# Reshaping a minibinder against a Caenorhabditis SAM domain protein

Our target is a SAM domain-containing protein from Caenorhabditis, or possibly one domain of it. The site is a mostly helical surface that mixes basic side chains with aromatic and other nonpolar ones.

Here is the target: MDQPQLHKPREPLKVGPRGGKVYTPPGKGMDIRKWNKEDVDMWMTCFLRPDMYPNTYLATTKQQIDGETLYWMVKEPQKDIHQVLQIPFLSYRVMMRNAAAVINKHTEVTFQKNWAKFRARRNRST

And here is our starting minibinder, 75 residues long: SPTEEEIDELRRSIEESEEELALLAEQYDEAVRRAERLIAEGSEDAEEALRQIQLLKERYKTTKIILALDEEAAQ

Predicted complex (target, then binder):
């Protein structure tokens, strides 16, 4: 049985309150509900590097967290969820932080796109 | 225990989140005024304006979660 391979992580992107870049898995957009567990694992390498945090990374990937679970971690946060998921607190903190950034950016981009279409429709000449 | 660098990074993140909450509150008030105006006019655009309010509320809640996590880590 072949060992799983880790894809080279994307270069780190700046994340800020005003819509800076966010980390996404290779070939995936910002709708994290569409990420599978392999996407989440590769995404985590951007901020929880396996060469720097090998035991923490392995403990987290062992739980096979997919994008749907990650989304609900952010949308319905609970005090003890990291214990329920059996992941280290460090993993929980950075995953929540970075997932919230992706969700906020996706919401912001969607908003701007939809609002631009709305303004263009109202301003159209007859 | 967190290092001095980690604490400084958390403090920066806390400040950024507090600034974002203030900005989102301003945007919310403006979005509410816009929605009220469009509703009074009977505009078709009122539904989109209400969706903007809902998305701002969602961003506010998510930013508060980030802030709470960072504050806990900075203890």
């Amino acid at each position: 049985m072949d060992q799983p391979q880790l894809h080279k992580p994307r270069e780190p992107l700046k994340v800020g309150p005003r819509g800076g870049k966010v980390y996404t898995p290779p070939g995936k957009g910002m709708d994290i509900r569409k990420w599978n567990k392999e996407d989440v694992d590769m995404w985590m390498t951007c901020f929880l590097r396996p060469d720097m945090y090998p035991n923490t990374y392995l403990a987290t990937t062992k739980q096979q967290i997919d994008g749907e679970t990650l989304y609900w971690m952010v949308k319905e946060p609970q005090k003890d969820i990291h214990q329920v998921l059996q992941i280290p607190f460090l993993s929980y903190r950075v995953m929540m932080r970075n997932a919230a950034a992706v969700i906020n950016k996706h919401t912001e981009v969607t908003f701007q796109k939809n609002w631009a279409k709305f303004r263009a429709r109202r301003n159209r000449s007859t | 225990s967190p290092t001095e660098e980690e604490i400084d990074e958390l403090r920066r993140s806390i400040e950024e989140s507090e600034e974002e909450l203030a900005l989102l509150a301003e945007q919310y008030d403006e979005a509410v005024r816009r929605a009220e105006r469009l509703i009074a006019e009977g505009s078709e655009d009122a539904e989109e304006a209400l969706r903007q309010i809902q998305l701002l509320k969602e961003r506010y809640k998510t930013t508060k979660i980030i802030l709470a996590l960072d504050e806990e880590a900075a203890q």

Every structure and binding effect we discuss is computed, and none has been measured at the bench.

At the outset, the binder touches the target mainly through helix 2, with helix 1 alongside. We compare each design with the baseline, meaning the best design so far.

## E20R and E58A

We begin with E20R and E58A, and predicted affinity falls sharply. Binder Glu20, on helix 1, only grazes target Asn104, while Glu58, on helix 2, forms a salt bridge with target Lys75. Alanine cannot keep that pairing, which may matter, but the variant has no reliable placement to inspect.

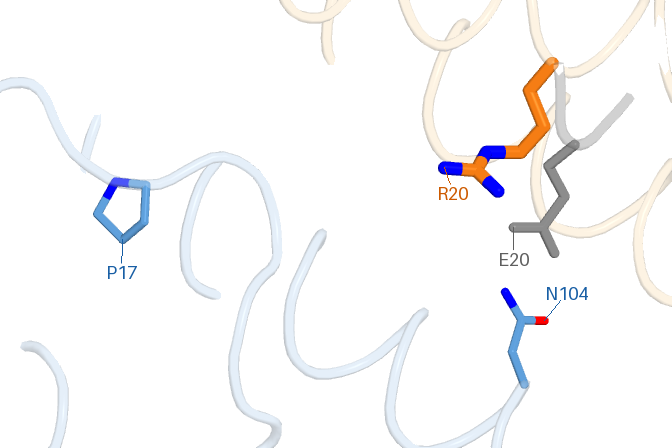
E20R near target Pro17 and Asn104, with the old side chain gray, the new one orange and target residues blue. Each close-up shows one of several predicted models, with close polar atoms joined by dashes; some don't hold up in repeat predictions, and the text doesn't count them.

## I66D

I66D alone brings a large predicted loss. The binder's Ile66, on helix 2, rests against target Arg97 and Ala100; with aspartate, no convincing complex emerges. An acid beside arginine sounds attractive, but this position probably needs nonpolar packing, and burying a charge is costly.

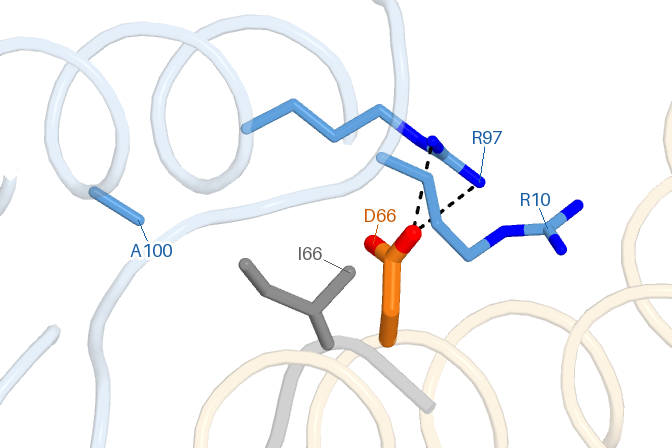
I66D with target Arg10, Arg97 and Ala100.

## E20L, E58R and R59Q

Together, E20L, E58R and R59Q are expected to hurt badly. The binder's acidic partner for target Lys75 turns positive, and its Arg59, which lies against target Thr107 and Glu108, becomes neutral. Poorer charge matching is plausible, though the binding geometry is unresolved.

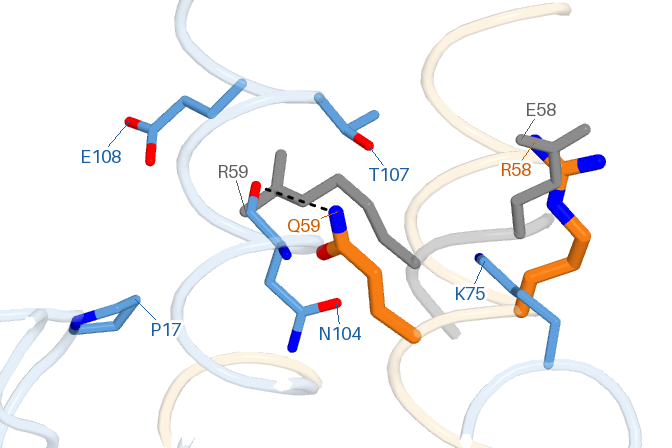
R59Q and E58R with target Lys75, Thr107 and Glu108.

## E16R

Next comes E16R, for a large predicted gain. On helix 1, binder Glu16 has no lasting partner, whereas the new arginine lies against target Arg18. Arginines can stack despite their like charges, although that hardly explains so big an effect. This design becomes the baseline.

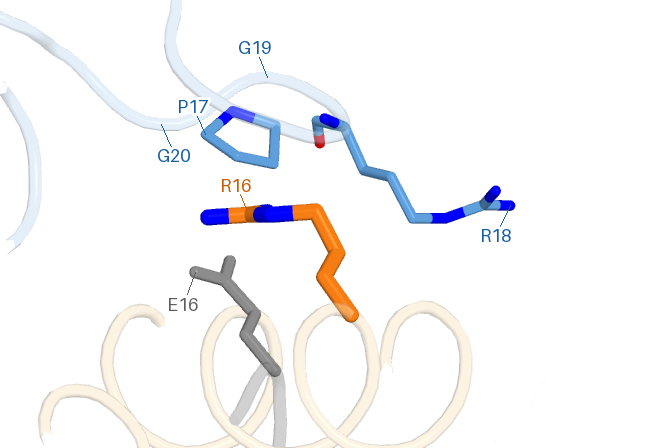
E16R beside target Pro17, Arg18, Gly19 and Gly20.

## E19N and T63A

With E19N and T63A, predicted affinity drops steeply. In the baseline, binder Glu19 pairs with target Arg18, and binder Thr63 hydrogen-bonds to target Asn104. The changes remove the charge and the hydroxyl involved, and either loss could explain why the variant finds no dependable position.

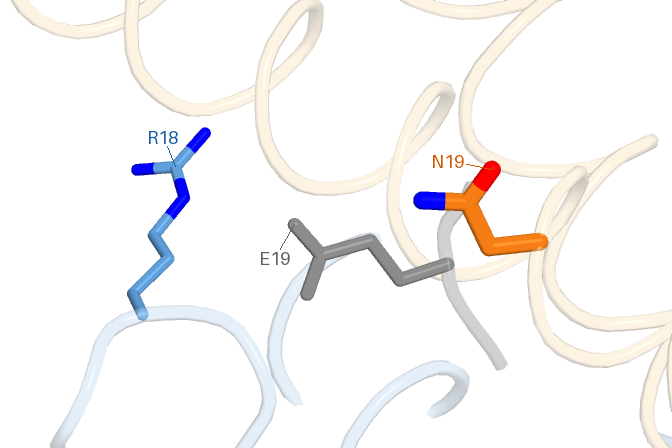
E19N beside target Arg18.

## L38W, D45Q and L69I

L38W, D45Q and L69I are predicted to impair binding. Binder residue 38 still meets target Phe118, and residue 69 still meets target Met96 and Arg97. But the binder's Asp45 has salt bridges to target Arg121 and Arg122, while glutamine merely touches Arg121. That missing charge is our likeliest suspect.

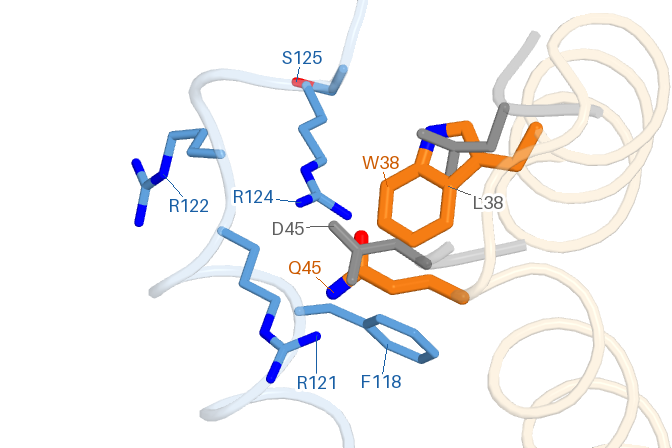
D45Q and L38W with target Phe118, Arg121 and Arg122.

## E20D and L69A

Pairing E20D with L69A produces a large predicted loss and an uncertain complex. Binder Glu20 has no regular partner here, but Leu69, late in helix 2, sits against target Met96 and Arg97. Trimming it to alanine probably sacrifices useful hydrophobic surface.

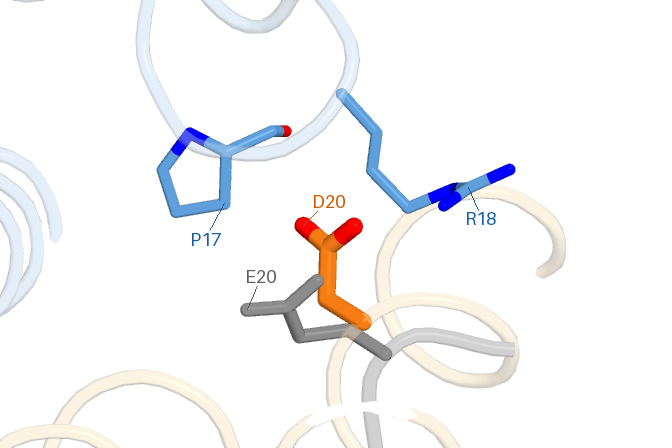
E20D, overlaid on the earlier pose, near target Pro17 and Arg18.

## L69N

Now take L69N by itself: predicted affinity plunges. Leucine's contact with target Met96 and Arg97 gives way to a binder that cannot be reliably placed. Asparagine is roughly leucine's size but polar, suggesting that this position needs hydrophobic character.

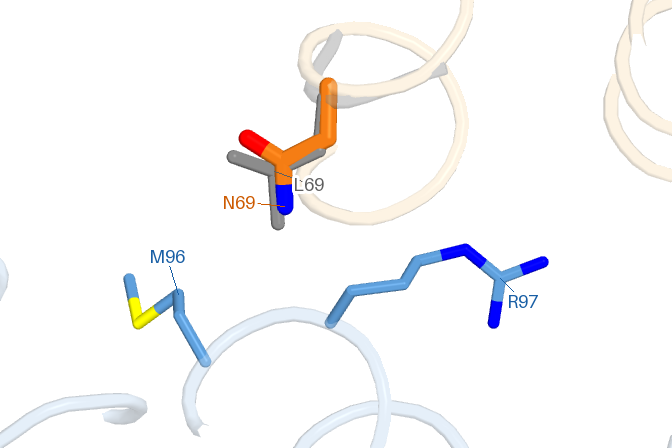
L69N, overlaid on the earlier pose, with target Met96 and Arg97.

## E41R, E44K and Q52R

E41R, E44K and Q52R are expected to hurt severely. Binder Glu41 has no persistent contact, Glu44 brushes target Arg121, and Gln52 lies against target Phe111 and Trp115. No trustworthy arrangement survives, perhaps because so much added positive charge repels this basic end of the site.

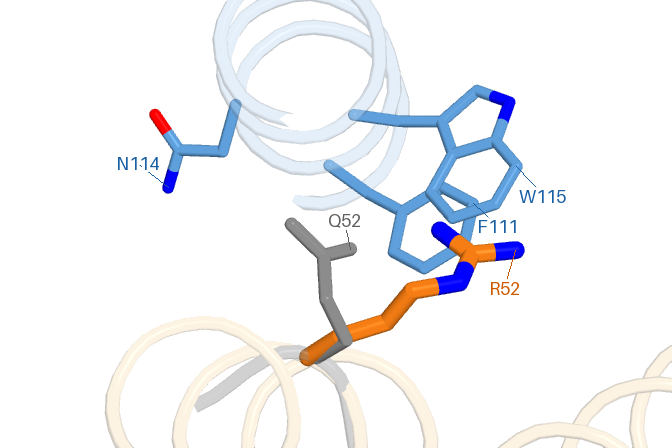
Q52R, overlaid on the earlier pose, with target Phe111, Asn114 and Trp115.

## E19M, E41Q and I66F

For E19M, E41Q and I66F, the predicted loss is large. Methionine cannot keep the salt bridge to target Arg18, and phenylalanine may crowd the space beside target Arg97 and Ala100. With simultaneous changes and no settled structure, we cannot choose between these explanations.

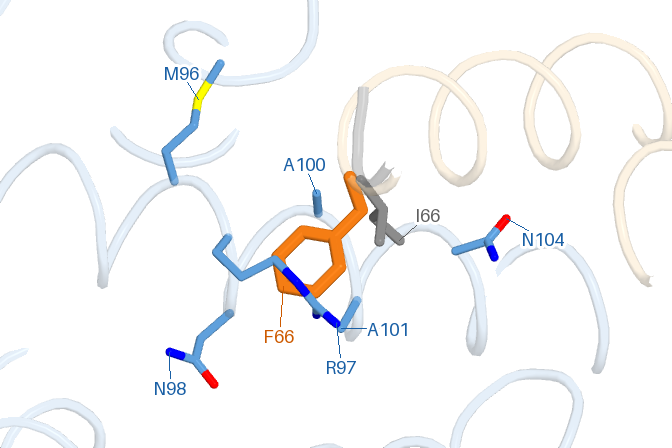
I66F, overlaid on the earlier pose, among target residues including Arg97 and Ala100.

## R34K and L38I

With R34K and L38I, predicted affinity falls. Both sit on helix 1. Binder Arg34 reaches target Trp115 and Phe118, but lysine keeps only Trp115; binder residue 38 touches Phe118 either way. Arginine's broad, flat tip may suit these rings better.

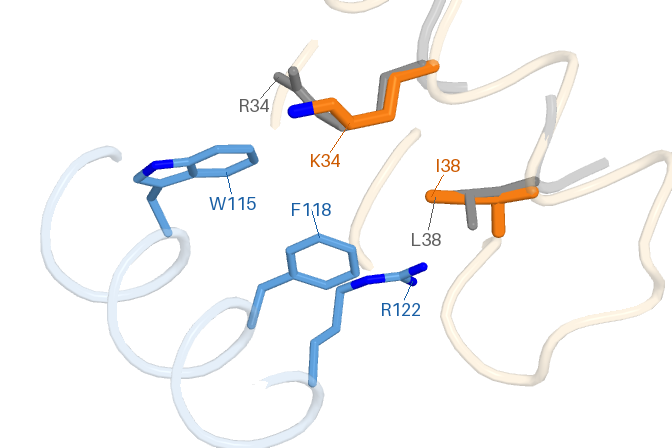
R34K and L38I with target Trp115, Phe118 and Arg122.

## S13F, L23R and R51E

S13F, L23R and R51E are predicted to improve binding, and the binder adopts a different pose. Its Phe13 trades serine's hydrogen bond to target Arg97 for packing, as suits a ring beside a cation. Binder residue 51, previously unengaged, now meets target Phe111 and hydrogen-bonds to Trp115. These contacts may outweigh binder Arg23's approach to the similarly charged target Arg18. We carry all three changes forward.

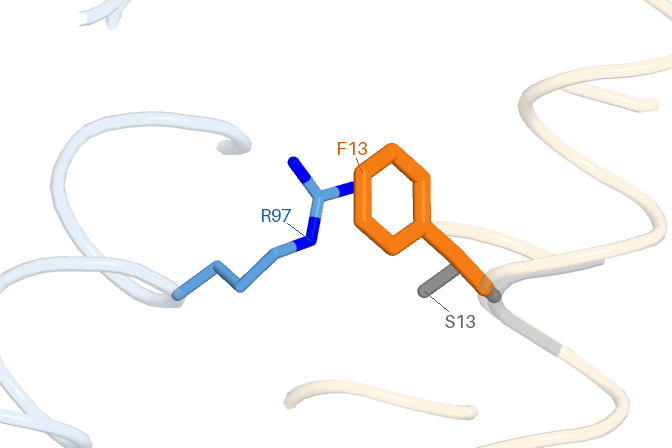
S13F beside target Arg97, with the old binder overlaid on the new pose.

## E58N and E72D

E58N and E72D send predicted affinity far down, leaving the binder's position unclear. Asparagine removes the charge that pairs with target Lys75. Aspartate shortens binder Glu72, which leans on target Phe89, so lost reach could also contribute.

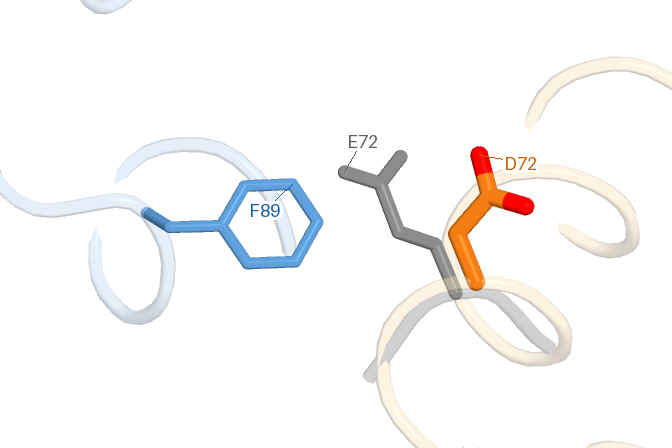
E72D, overlaid on the earlier pose, beside target Phe89.

## L10V, E20P and I66V

From L10V, E20P and I66V we get a large predicted loss and no credible complex. Binder Leu10 and Glu20 only skim target Arg93 and Arg18, respectively, while Ile66 presses against target Arg97. Valine offers less packing surface, and proline may disrupt helix 1 itself.

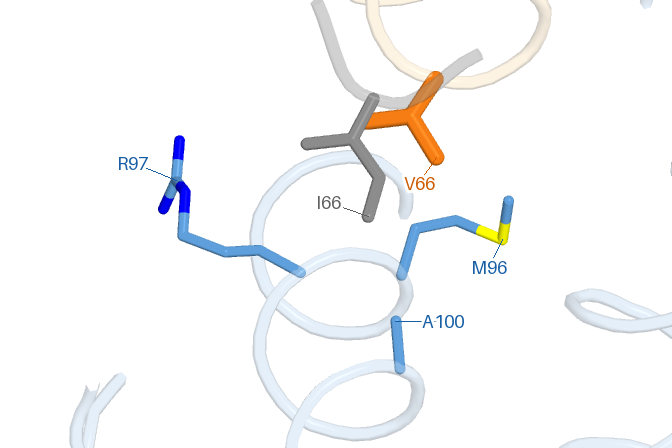
I66V, overlaid on the earlier pose, with target Met96, Arg97 and Ala100.

## E47M, E51Y and D70R

E47M, E51Y and D70R are predicted to impair binding greatly. Binder Glu47 and Glu51 both engage target Trp115, and Asp70 forms salt bridges with target Arg93 and Arg97. Reversing that last charge probably creates repulsion, though the new contacts cannot be established.

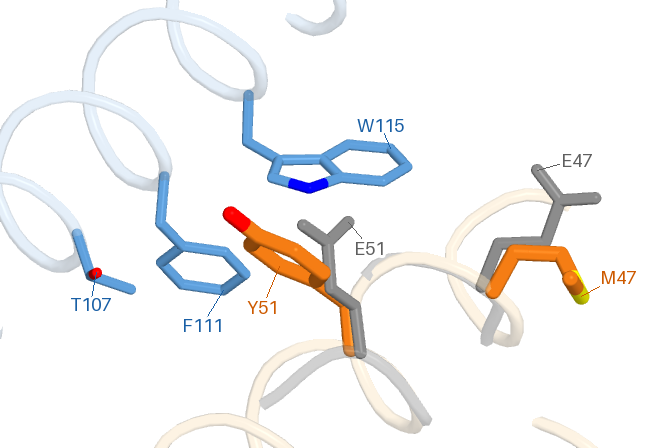
E51Y and E47M, overlaid on the earlier pose, with target Thr107, Phe111 and Trp115.

## L55M

L55M leaves predicted affinity about the same. Midway along helix 2, methionine keeps leucine's contacts with target Thr107 and Phe111 and adds Glu108. The pose shifts: binder Leu10 reaches target Phe89, for instance, but binder Glu51 loses its hydrogen bond and Ile66 its packing. The trades seem to cancel, and we keep leucine.

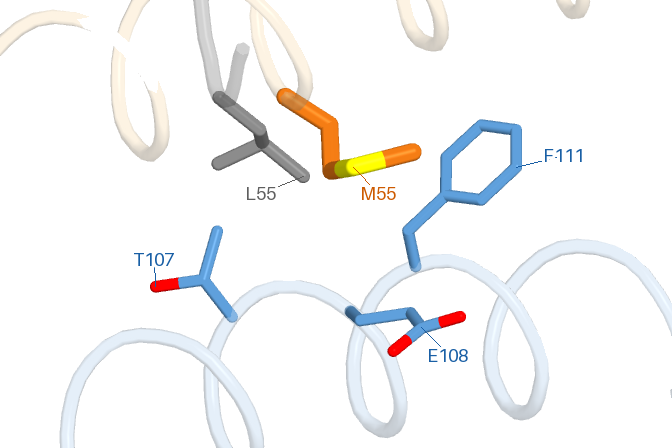
L55M with target Thr107, Glu108 and Phe111.

## E51Y, L55V and T62I

Combining E51Y, L55V and T62I is expected to hurt greatly. Binder Thr62 scarcely reaches target Val74 and Ala100, whereas Glu51 and Leu55 both sit against target Phe111. Valine is shorter than leucine and less comfortable in helices, and tyrosine may forfeit the hydrogen bond to target Trp115. The modelled complex is too uncertain to check either idea.

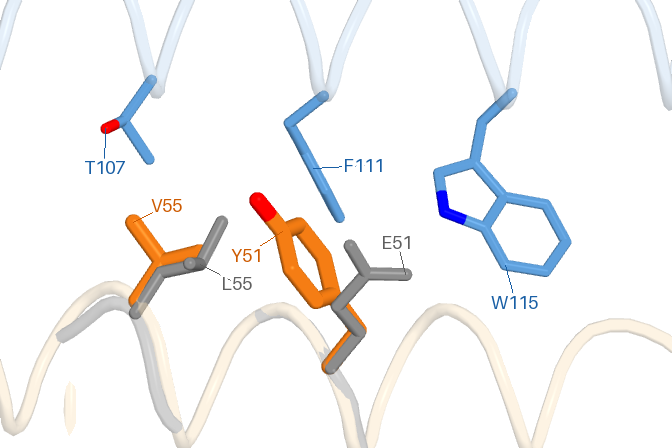
E51Y and L55V, overlaid on the earlier pose, with target Thr107, Phe111 and Trp115.

## E48V and L69Y

E48V with L69Y yields a predicted loss. Binder Glu48 touches target Phe111 and Trp115 and pairs with Arg119; valine sustains none of this. Binder Leu69 nestles among target Phe89, Tyr92, Arg93 and Met96, while tyrosine keeps only Arg93. The shifted pose adds contacts with target Ala100 and Asn104, apparently too little to compensate.

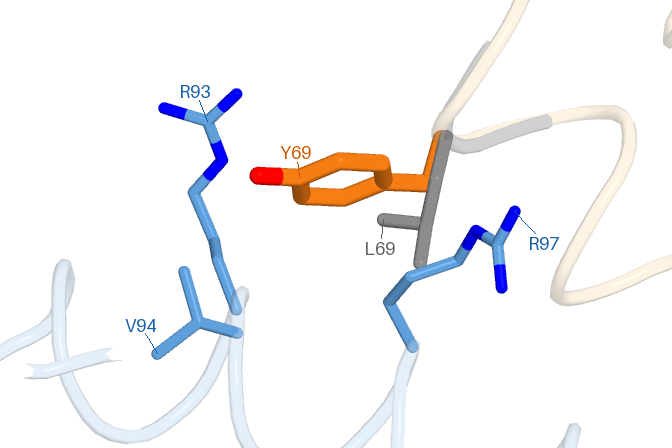
L69Y with target Arg93, Val94 and Arg97, the old binder overlaid on the new pose.

## S17D and Q52K

With S17D and Q52K, predicted affinity rises. On helix 1, binder Ser17 has no stable partner, but aspartate forms a salt bridge with target Arg97. Binder Lys52 rests on target Phe111, as glutamine does. The new bridge is the likelier explanation, though neither change is tested alone. We keep both.

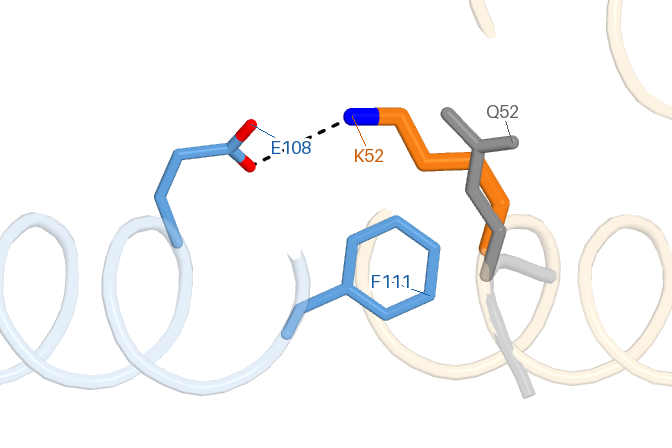
Q52K with target Glu108 and Phe111.

## S13F, E16R, S17D, L23R, R51E and Q52K together

These changes make up our best design, with a confidently modelled interface and a large predicted gain over the start.

Its sequence is: SPTEEEIDELRRFIERDEEELARLAEQYDEAVRRAERLIAEGSEDAEEALEKIQLLKERYKTTKIILALDEEAAQ

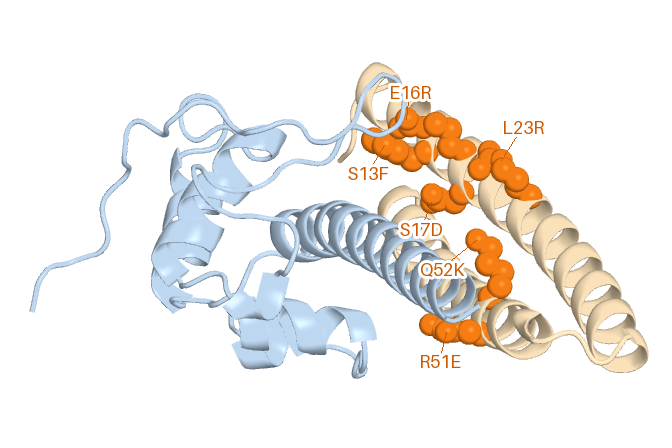
The whole final complex, with the target pale blue, the binder pale orange and side chains that differ from the start as orange spheres.

So what does this target want? The predictions favor acids facing its arginines: binder Asp17 and Asp70 at target Arg97, with Asp70 also reaching Arg93, and binder Glu44, Asp45 and Glu48 around target Arg119 and Arg122. Charge preference is local, though. Arginine at binder position 16 gives the only predicted gain traced to a single change, for reasons the contacts leave unclear.

They also favor well-fitted nonpolar side chains: binder Ile66 and Phe13 against target Arg97, Leu69 in the patch around target Phe89 and Met96, and leucine or methionine at 55 against target Thr107 and Phe111. Long polar side chains at binder positions 47, 48, 51 and 52 cover the target's Phe111 and Trp115 rings.

The clearest things to avoid are aspartate at binder position 66 and asparagine at 69. More tentatively, since those changes come in groups, the predictions argue against removing or reversing paired acids, shrinking the packing residues, putting bulky rings at 66 or 69, and placing proline within helix 1.